Interviewer: What chemical problem does this site pose for a nanobody?

Designer: The target, a putative bacterial pterin-4-alpha-carbinolamine dehydratase, presents helices and loops where methionine and isoleucine lie among charged and polar groups. A binder has to cover the greasy parts without burying polar ones unpartnered. The structures and outcomes here all come from computation, with no assay behind them.

Interviewer: Both chains are numbered sequentially, without antibody numbering.

The target is: MNLMELASKKCIPCSTDATPMAREEAEKLVRALNGWSPAEFNGILKLQKDFIFKNFKEAIAFTNKVADIAEAEGHHPNIRIHKWNHVEIENFTHKINGLSENDFILAAKIDSITRSESTNTSE

The starting nanobody is: QVKLEESGGGSVQAGGSLRLSCAASGHTNSINIMGWFRQVPGKEREGVARINTNYDRTWYADSVRDRFTISQDNAKNTVYLQMNSLKLEDTAIYYCTLLEISLSSSLGAKLVWGQGTQVTVSS

Quick sanity check on the nanobody substitution Ile33Phe: gain, loss, or wash?

Designer: A predicted loss. In CDR1, Ile33 rests against target Met4 and Ser112. Phenylalanine adds target Leu3, and some new contacts form nearby, but binder Phe37 leaves Met4 and binder Asn52 loses its hydrogen bond to the Ser112 backbone. The ring may crowd its neighbours.

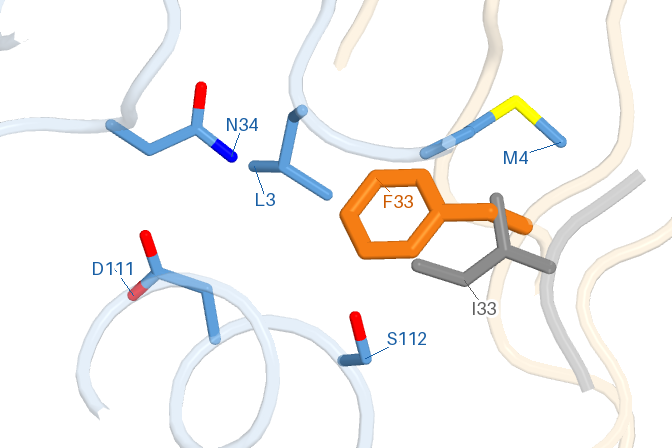
Ile33Phe near target Leu3, Met4 and Ser112, with the old side chain gray, the new one orange and target residues blue. Throughout, dashed lines are the polar contacts of just the one model drawn; the description keeps to bonds found in a majority of the models.

Interviewer: What is the expected outcome of Ile101Arg?

Designer: Probably much weaker binding, with no reliable pose. This CDR3 isoleucine lies against target Lys109 and Ile113, so arginine plausibly brings positive charge too close to a lysine and a hydrophobic patch.

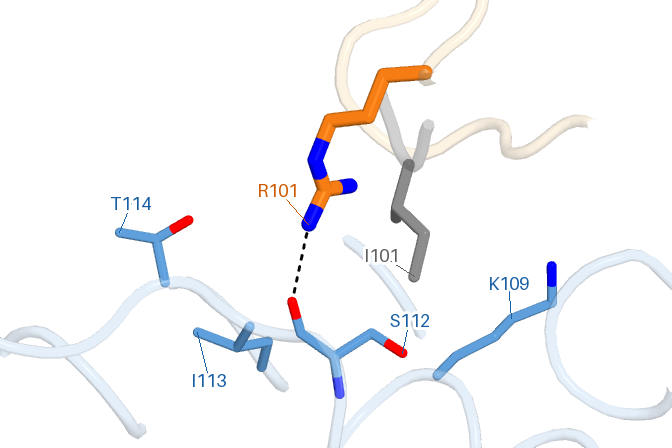
Ile101Arg near target Lys109 and Ile113.

Interviewer: Should Ile31Tyr go into affinity maturation?

Designer: Optional; predicted binding is about the same. Ile31, in CDR1, has no stable partner. Tyrosine hydrogen-bonds to target Lys65 and touches Ile113, yet brings no clear benefit, so the start remains the working design.

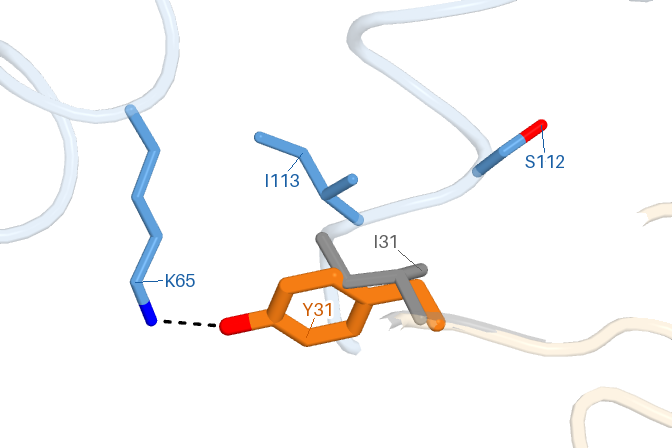
Ile31Tyr near target Lys65 and Ile113.

Interviewer: I'm considering ordering Tyr55Met. Does it bind better or worse than the working design?

Designer: Worse, by prediction. The CDR2 tyrosine covers target Thr114 and Arg115, while methionine keeps only Arg115. The binder shifts, gaining some contacts but losing its Asn52 bond to target Ser112 and its Ile101 contact with target Ile113. A flat ring may steady this loop better.

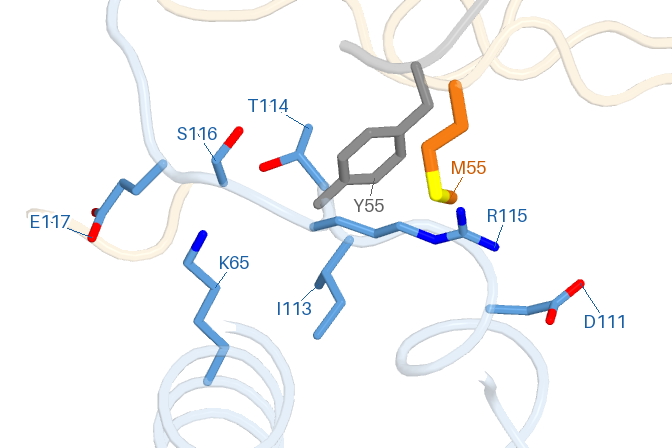
Tyr55Met near target Thr114 and Arg115.

Interviewer: Gain, loss, or wash for Ile31Phe/Tyr55Trp/Leu107Ile?

Designer: A computed wash, so it isn't kept. Phe31 reaches target Lys65 and Ile113, Trp55 retains tyrosine's partners, and Ile107 in CDR3 newly meets target Ala72. Binder Phe37, however, leaves target Met4. The individual effects can't be separated.

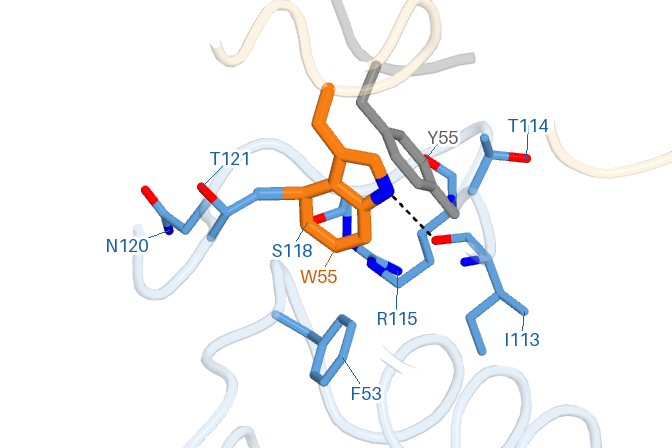
Tyr55Trp near target Ile113, Thr114 and Arg115.

Interviewer: What do you expect from Trp59Phe/Thr97Trp/Leu111Gly?

Designer: Probably a large drop in binding; no dependable pose emerges. Trp59 in CDR2 only grazes target Asn2, and Thr97 in CDR3 grazes Met4, but the binder's Leu111, also in CDR3, covers target Met4, Glu5 and Ser8. Stripping that cover or adding bulk at 97 could each hurt.

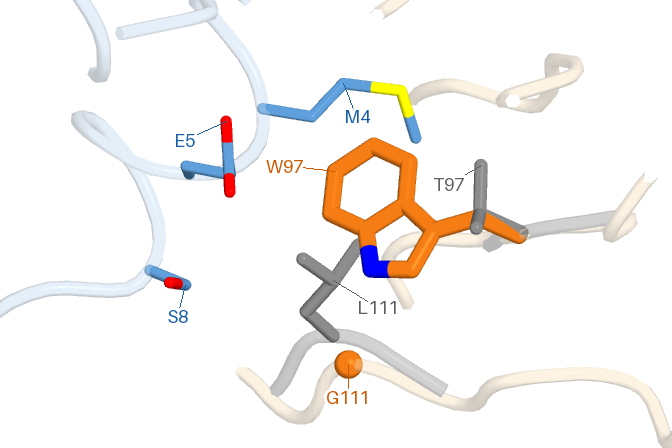
Leu111Gly and Thr97Trp laid onto the earlier pose, near target Met4, Glu5 and Ser8.

Interviewer: Does Arg50Met belong in the maturation round?

Designer: No; it is predicted to undermine binding badly, leaving the pose uncertain. Arg50, in CDR2, lies along target Leu3 and Met4. Methionine could mimic its hydrocarbon stem, so I suspect the charged, hydrogen-bonding tip matters too.

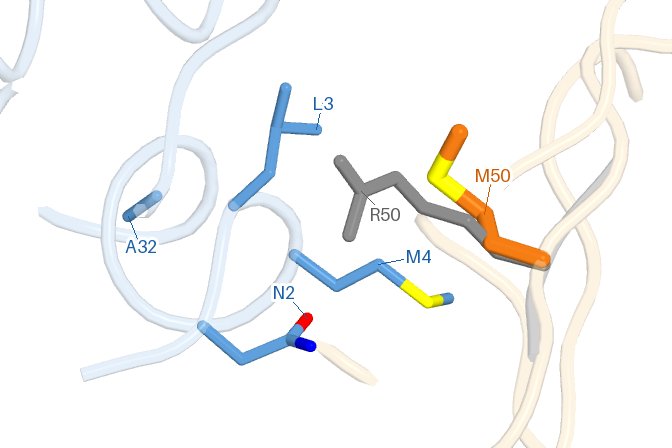
Arg50Met laid onto the earlier pose, near target Leu3, Met4 and Ala32.

Interviewer: If I order Leu111Phe, do I get a better or worse binder?

Designer: A far worse one in the prediction, which finds no convincing arrangement. Leucine fits against target Met4, Glu5 and Ser8, and a rigid ring may not fit that helix face. Hydrophobicity alone seems insufficient.

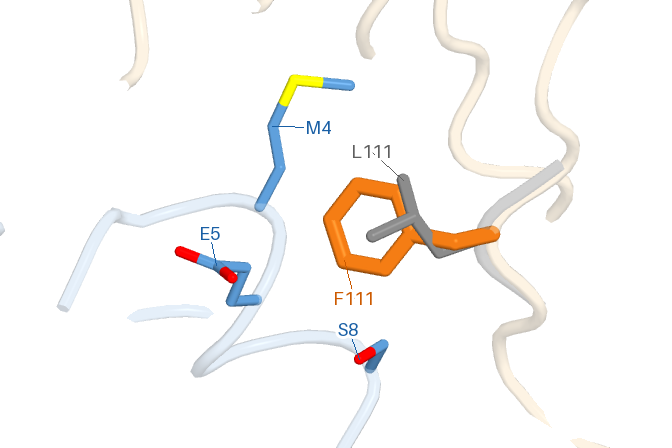
Leu111Phe laid onto the earlier pose, near target Met4, Glu5 and Ser8.

Interviewer: Quick check on Asn54Gly: gain, loss, or wash?

Designer: A predicted gain, and it becomes the working design. Asn54, in CDR2, has no lasting contact, whereas glycine's backbone hydrogen-bonds to target Thr114 and Arg115. The pose shifts: binder Arg50 bonds to target Asn34 and the Ala32 backbone, and binder Asn32 settles against target Ser112. The binder gives up its Asn52 bond to Ser112 and its Ile101 contact with Ile113. Removing the side chain probably lets the loops approach closely.

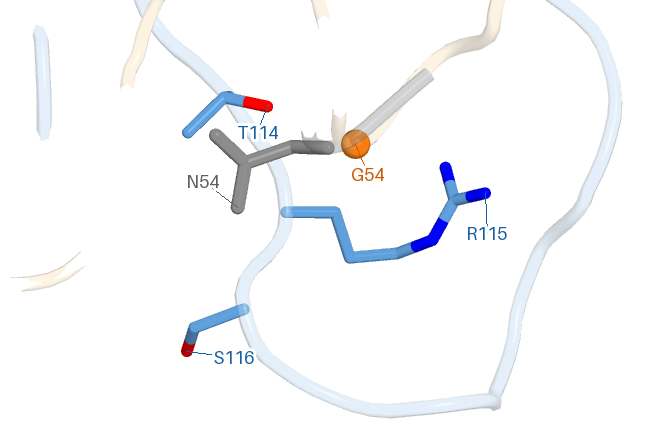
Asn54Gly near target Thr114 and Arg115.

Interviewer: What is the likely outcome of Asn32Tyr/Arg57Lys/Ser105Ala?

Designer: Probably diminished binding. Asn32, in CDR1, bonds to the target's Ser112 backbone and touches Thr114; tyrosine holds neither. Binder Asn52 also loses the bonds it now makes to target Thr114 and the Asp111 and Ile113 backbones. Lys57 in CDR2 and Ala105 in CDR3 merely brush the target.

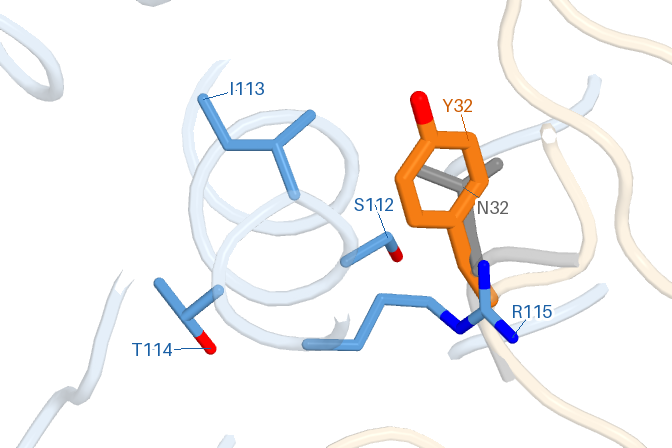
Asn32Tyr near target Ser112, Ile113 and Thr114.

Interviewer: Should Arg57Lys go forward by itself?

Designer: No; it seems to weaken predicted binding. Arginine skims target Asp111, while lysine drifts toward Ser122 and Glu123. Binder Asn52 and Gly54 each lose a contact with target Thr114, so the cost may be indirect.

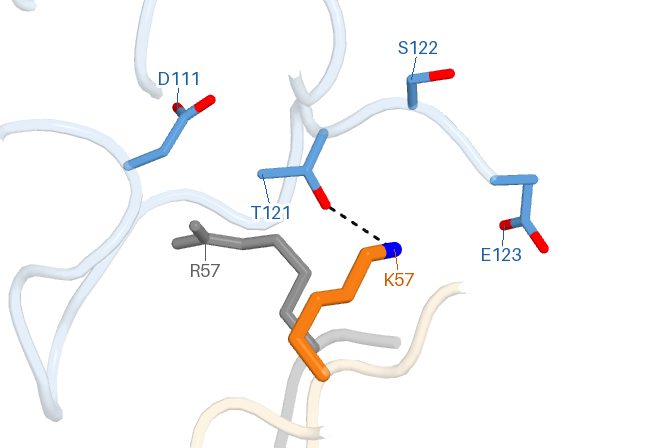
Arg57Lys near target Asp111, Ser122 and Glu123.

Interviewer: And ordering Asn32Tyr alone: better or worse?

Designer: Worse; modelled binding drops. Tyrosine touches target Thr114 but gives up the Ser112 backbone bond, and binder Asn52 again loses its hydrogen bonds. This substitution suffices to disrupt them, suggesting that the small amide supports the neighbouring network.

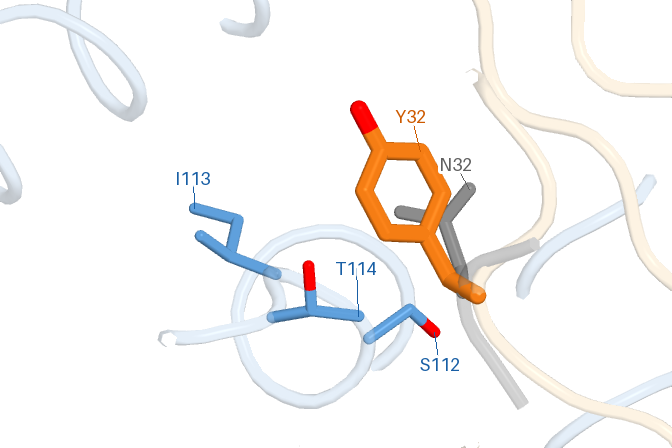
Asn32Tyr near target Ser112 and Thr114.

Interviewer: Is Asn52Phe a gain, a loss, or a wash?

Designer: A computed loss. The CDR2 amide bonds to target Asp111, Ile113 and Thr114. Phenylalanine has no polar groups to replace it and scarcely reaches Asp111. Bonds from binder Arg50 and Gly54 vanish too, so these contacts appear interdependent.

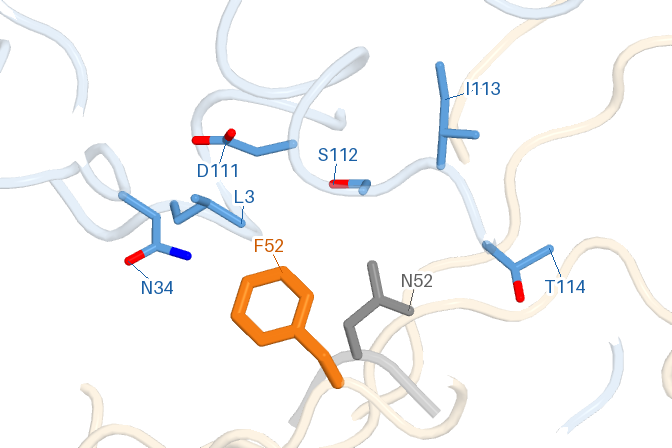
Asn52Phe near target Asp111, Ile113 and Thr114.

Interviewer: What outcome do you expect for Ile33Val/Arg57Lys/Ile101Met?

Designer: Probably improved binding, and all three enter the working design. Val33 keeps target Met4 and Ser112, and Lys57 now meets target Asn34. Met101 extends from target Lys109 to Ser112 and Ile113, perhaps helped by its flexibility. Binder Tyr55 leaves target Thr114, and binder Leu99 leaves Met4. No single substitution can take the credit, and Lys57 was unfavorable alone, so context may matter.

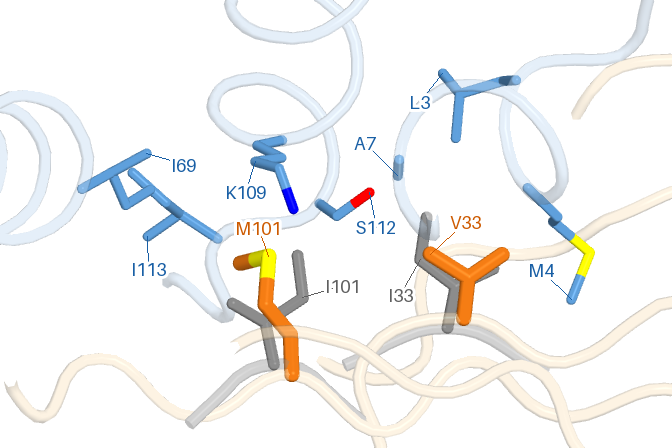
Ile101Met and Ile33Val near target Met4, Lys109, Ser112 and Ile113.

Interviewer: Should Glu100Gln join the maturation round?

Designer: Yes; it seems to boost predicted binding and is carried forward. Neither side chain at this CDR3 position holds onto the target. Binder Tyr55 regains target Thr114 while binder Met101 loses target Ile113, which doesn't explain the gain. Removing the charge might affect the loop's shape.

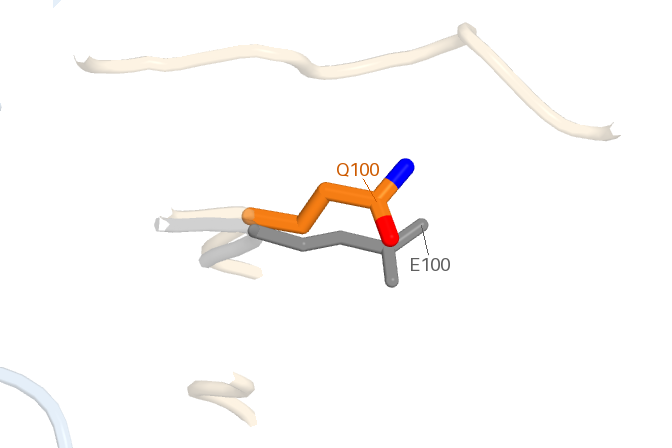
Glu100Gln, with no target residue close enough to draw.

Interviewer: I'm weighing an order for Gly54Ile. Better or worse than the working design?

Designer: Far worse, as modelled. Glycine's backbone bond to target Thr114 gives way to a glancing touch. Binder Asn32 leaves Thr114, and binder Asn52 loses its bonds to the target backbone. Since asparagine also trails glycine here, the turn probably needs glycine's small size or backbone freedom.

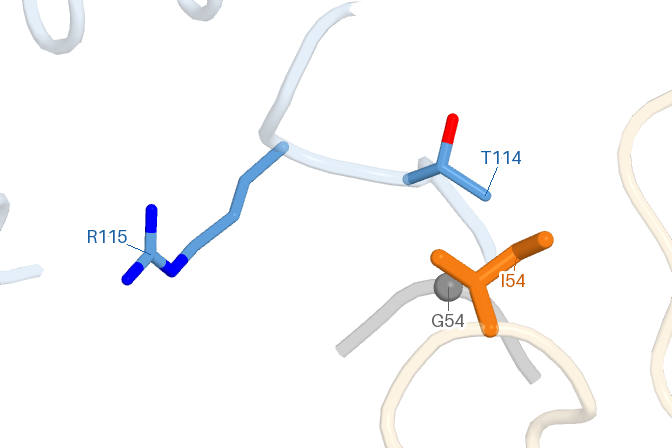
Gly54Ile near target Thr114 and Arg115.

Interviewer: Sanity check on Thr97Val/Leu99Val/Ala109Asp: gain, loss, or wash?

Designer: A large predicted loss, without a trustworthy pose. In CDR3, Thr97 now rests on target Met4, Leu99 covers Ala7 and Ser8, and Ala109 sits at the edge of that patch. Lost reach at 99, a missing hydroxyl at 97 or a partly buried charge at 109 could be responsible.

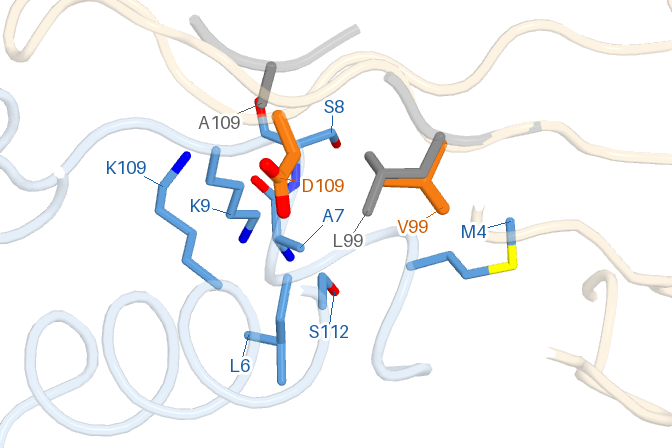
Ala109Asp and Leu99Val laid onto the earlier pose, near target Ala7, Ser8 and Lys109.

Interviewer: What is the expected outcome of Val33Leu/Tyr55Trp/Thr97Tyr?

Designer: Probably greatly diminished binding, and the pose is unresolved. Val33 and Thr97 both touch target Met4, while Tyr55 covers target Ile113, Thr114 and Arg115. Trp55 was tolerated in an earlier combination, so I suspect crowding around Met4, though nothing isolates it.

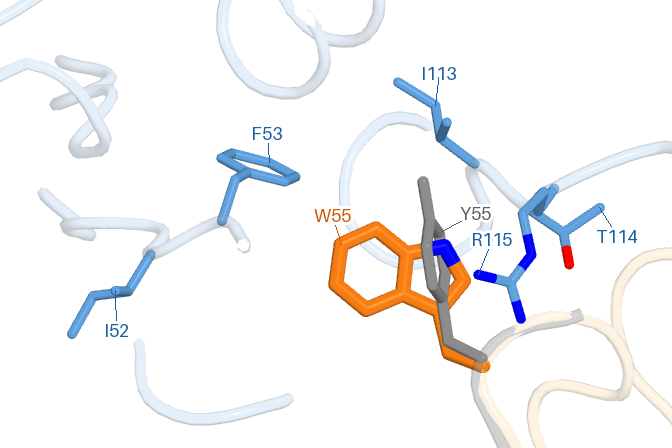
Tyr55Trp laid onto the earlier pose, near target Ile113, Thr114 and Arg115.

Interviewer: Which design comes out best overall?

Designer: The one carrying Ile33Val/Asn54Gly/Arg57Lys/Glu100Gln/Ile101Met. It is predicted to bind far better than the start, with a confidently modelled interface.

Its sequence is: QVKLEESGGGSVQAGGSLRLSCAASGHTNSINVMGWFRQVPGKEREGVARINTGYDKTWYADSVRDRFTISQDNAKNTVYLQMNSLKLEDTAIYYCTLLQMSLSSSLGAKLVWGQGTQVTVSS

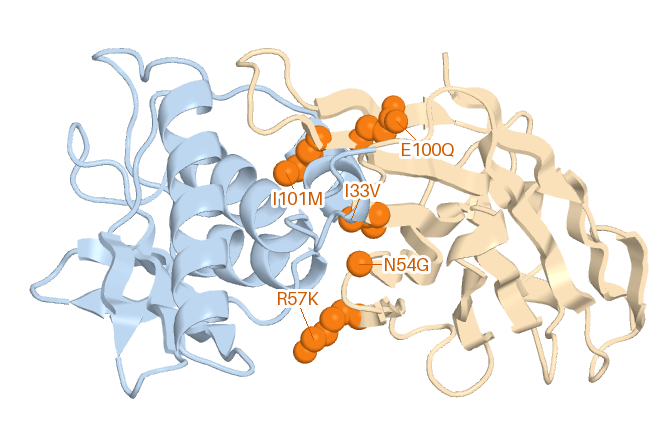
The final complex, with the target pale blue, the binder pale orange and side chains that differ from the start as orange spheres.

Interviewer: So what does this target want from a binder?

Designer: The predictions favor close fit over bulk. The target's helix from Leu3 to Ser8 is covered by binder Val33, Phe37, Thr97, Leu99 and Leu111, and new rings at 33 or 111 are disfavored. Every variant changing 97 fares badly, though always alongside other substitutions. Binder Arg50 seems to need both its stem, against target Leu3 and Met4, and its tip, bonding to Ala32 and Asn34.

Along the target's stretch from Asp111 to Arg115, the predictions favor small amides at binder 32 and 52, glycine at 54 and an aromatic at 55. Near target Ile69 and Lys109, they favor an uncharged, hydrophobic residue at 101, with neutral glutamine beside it at 100. They advise against arginine at 101, rings in place of those amides and a bulky residue at 54. Extra contacts at the rim, as at 31, are not predicted to strengthen binding on their own.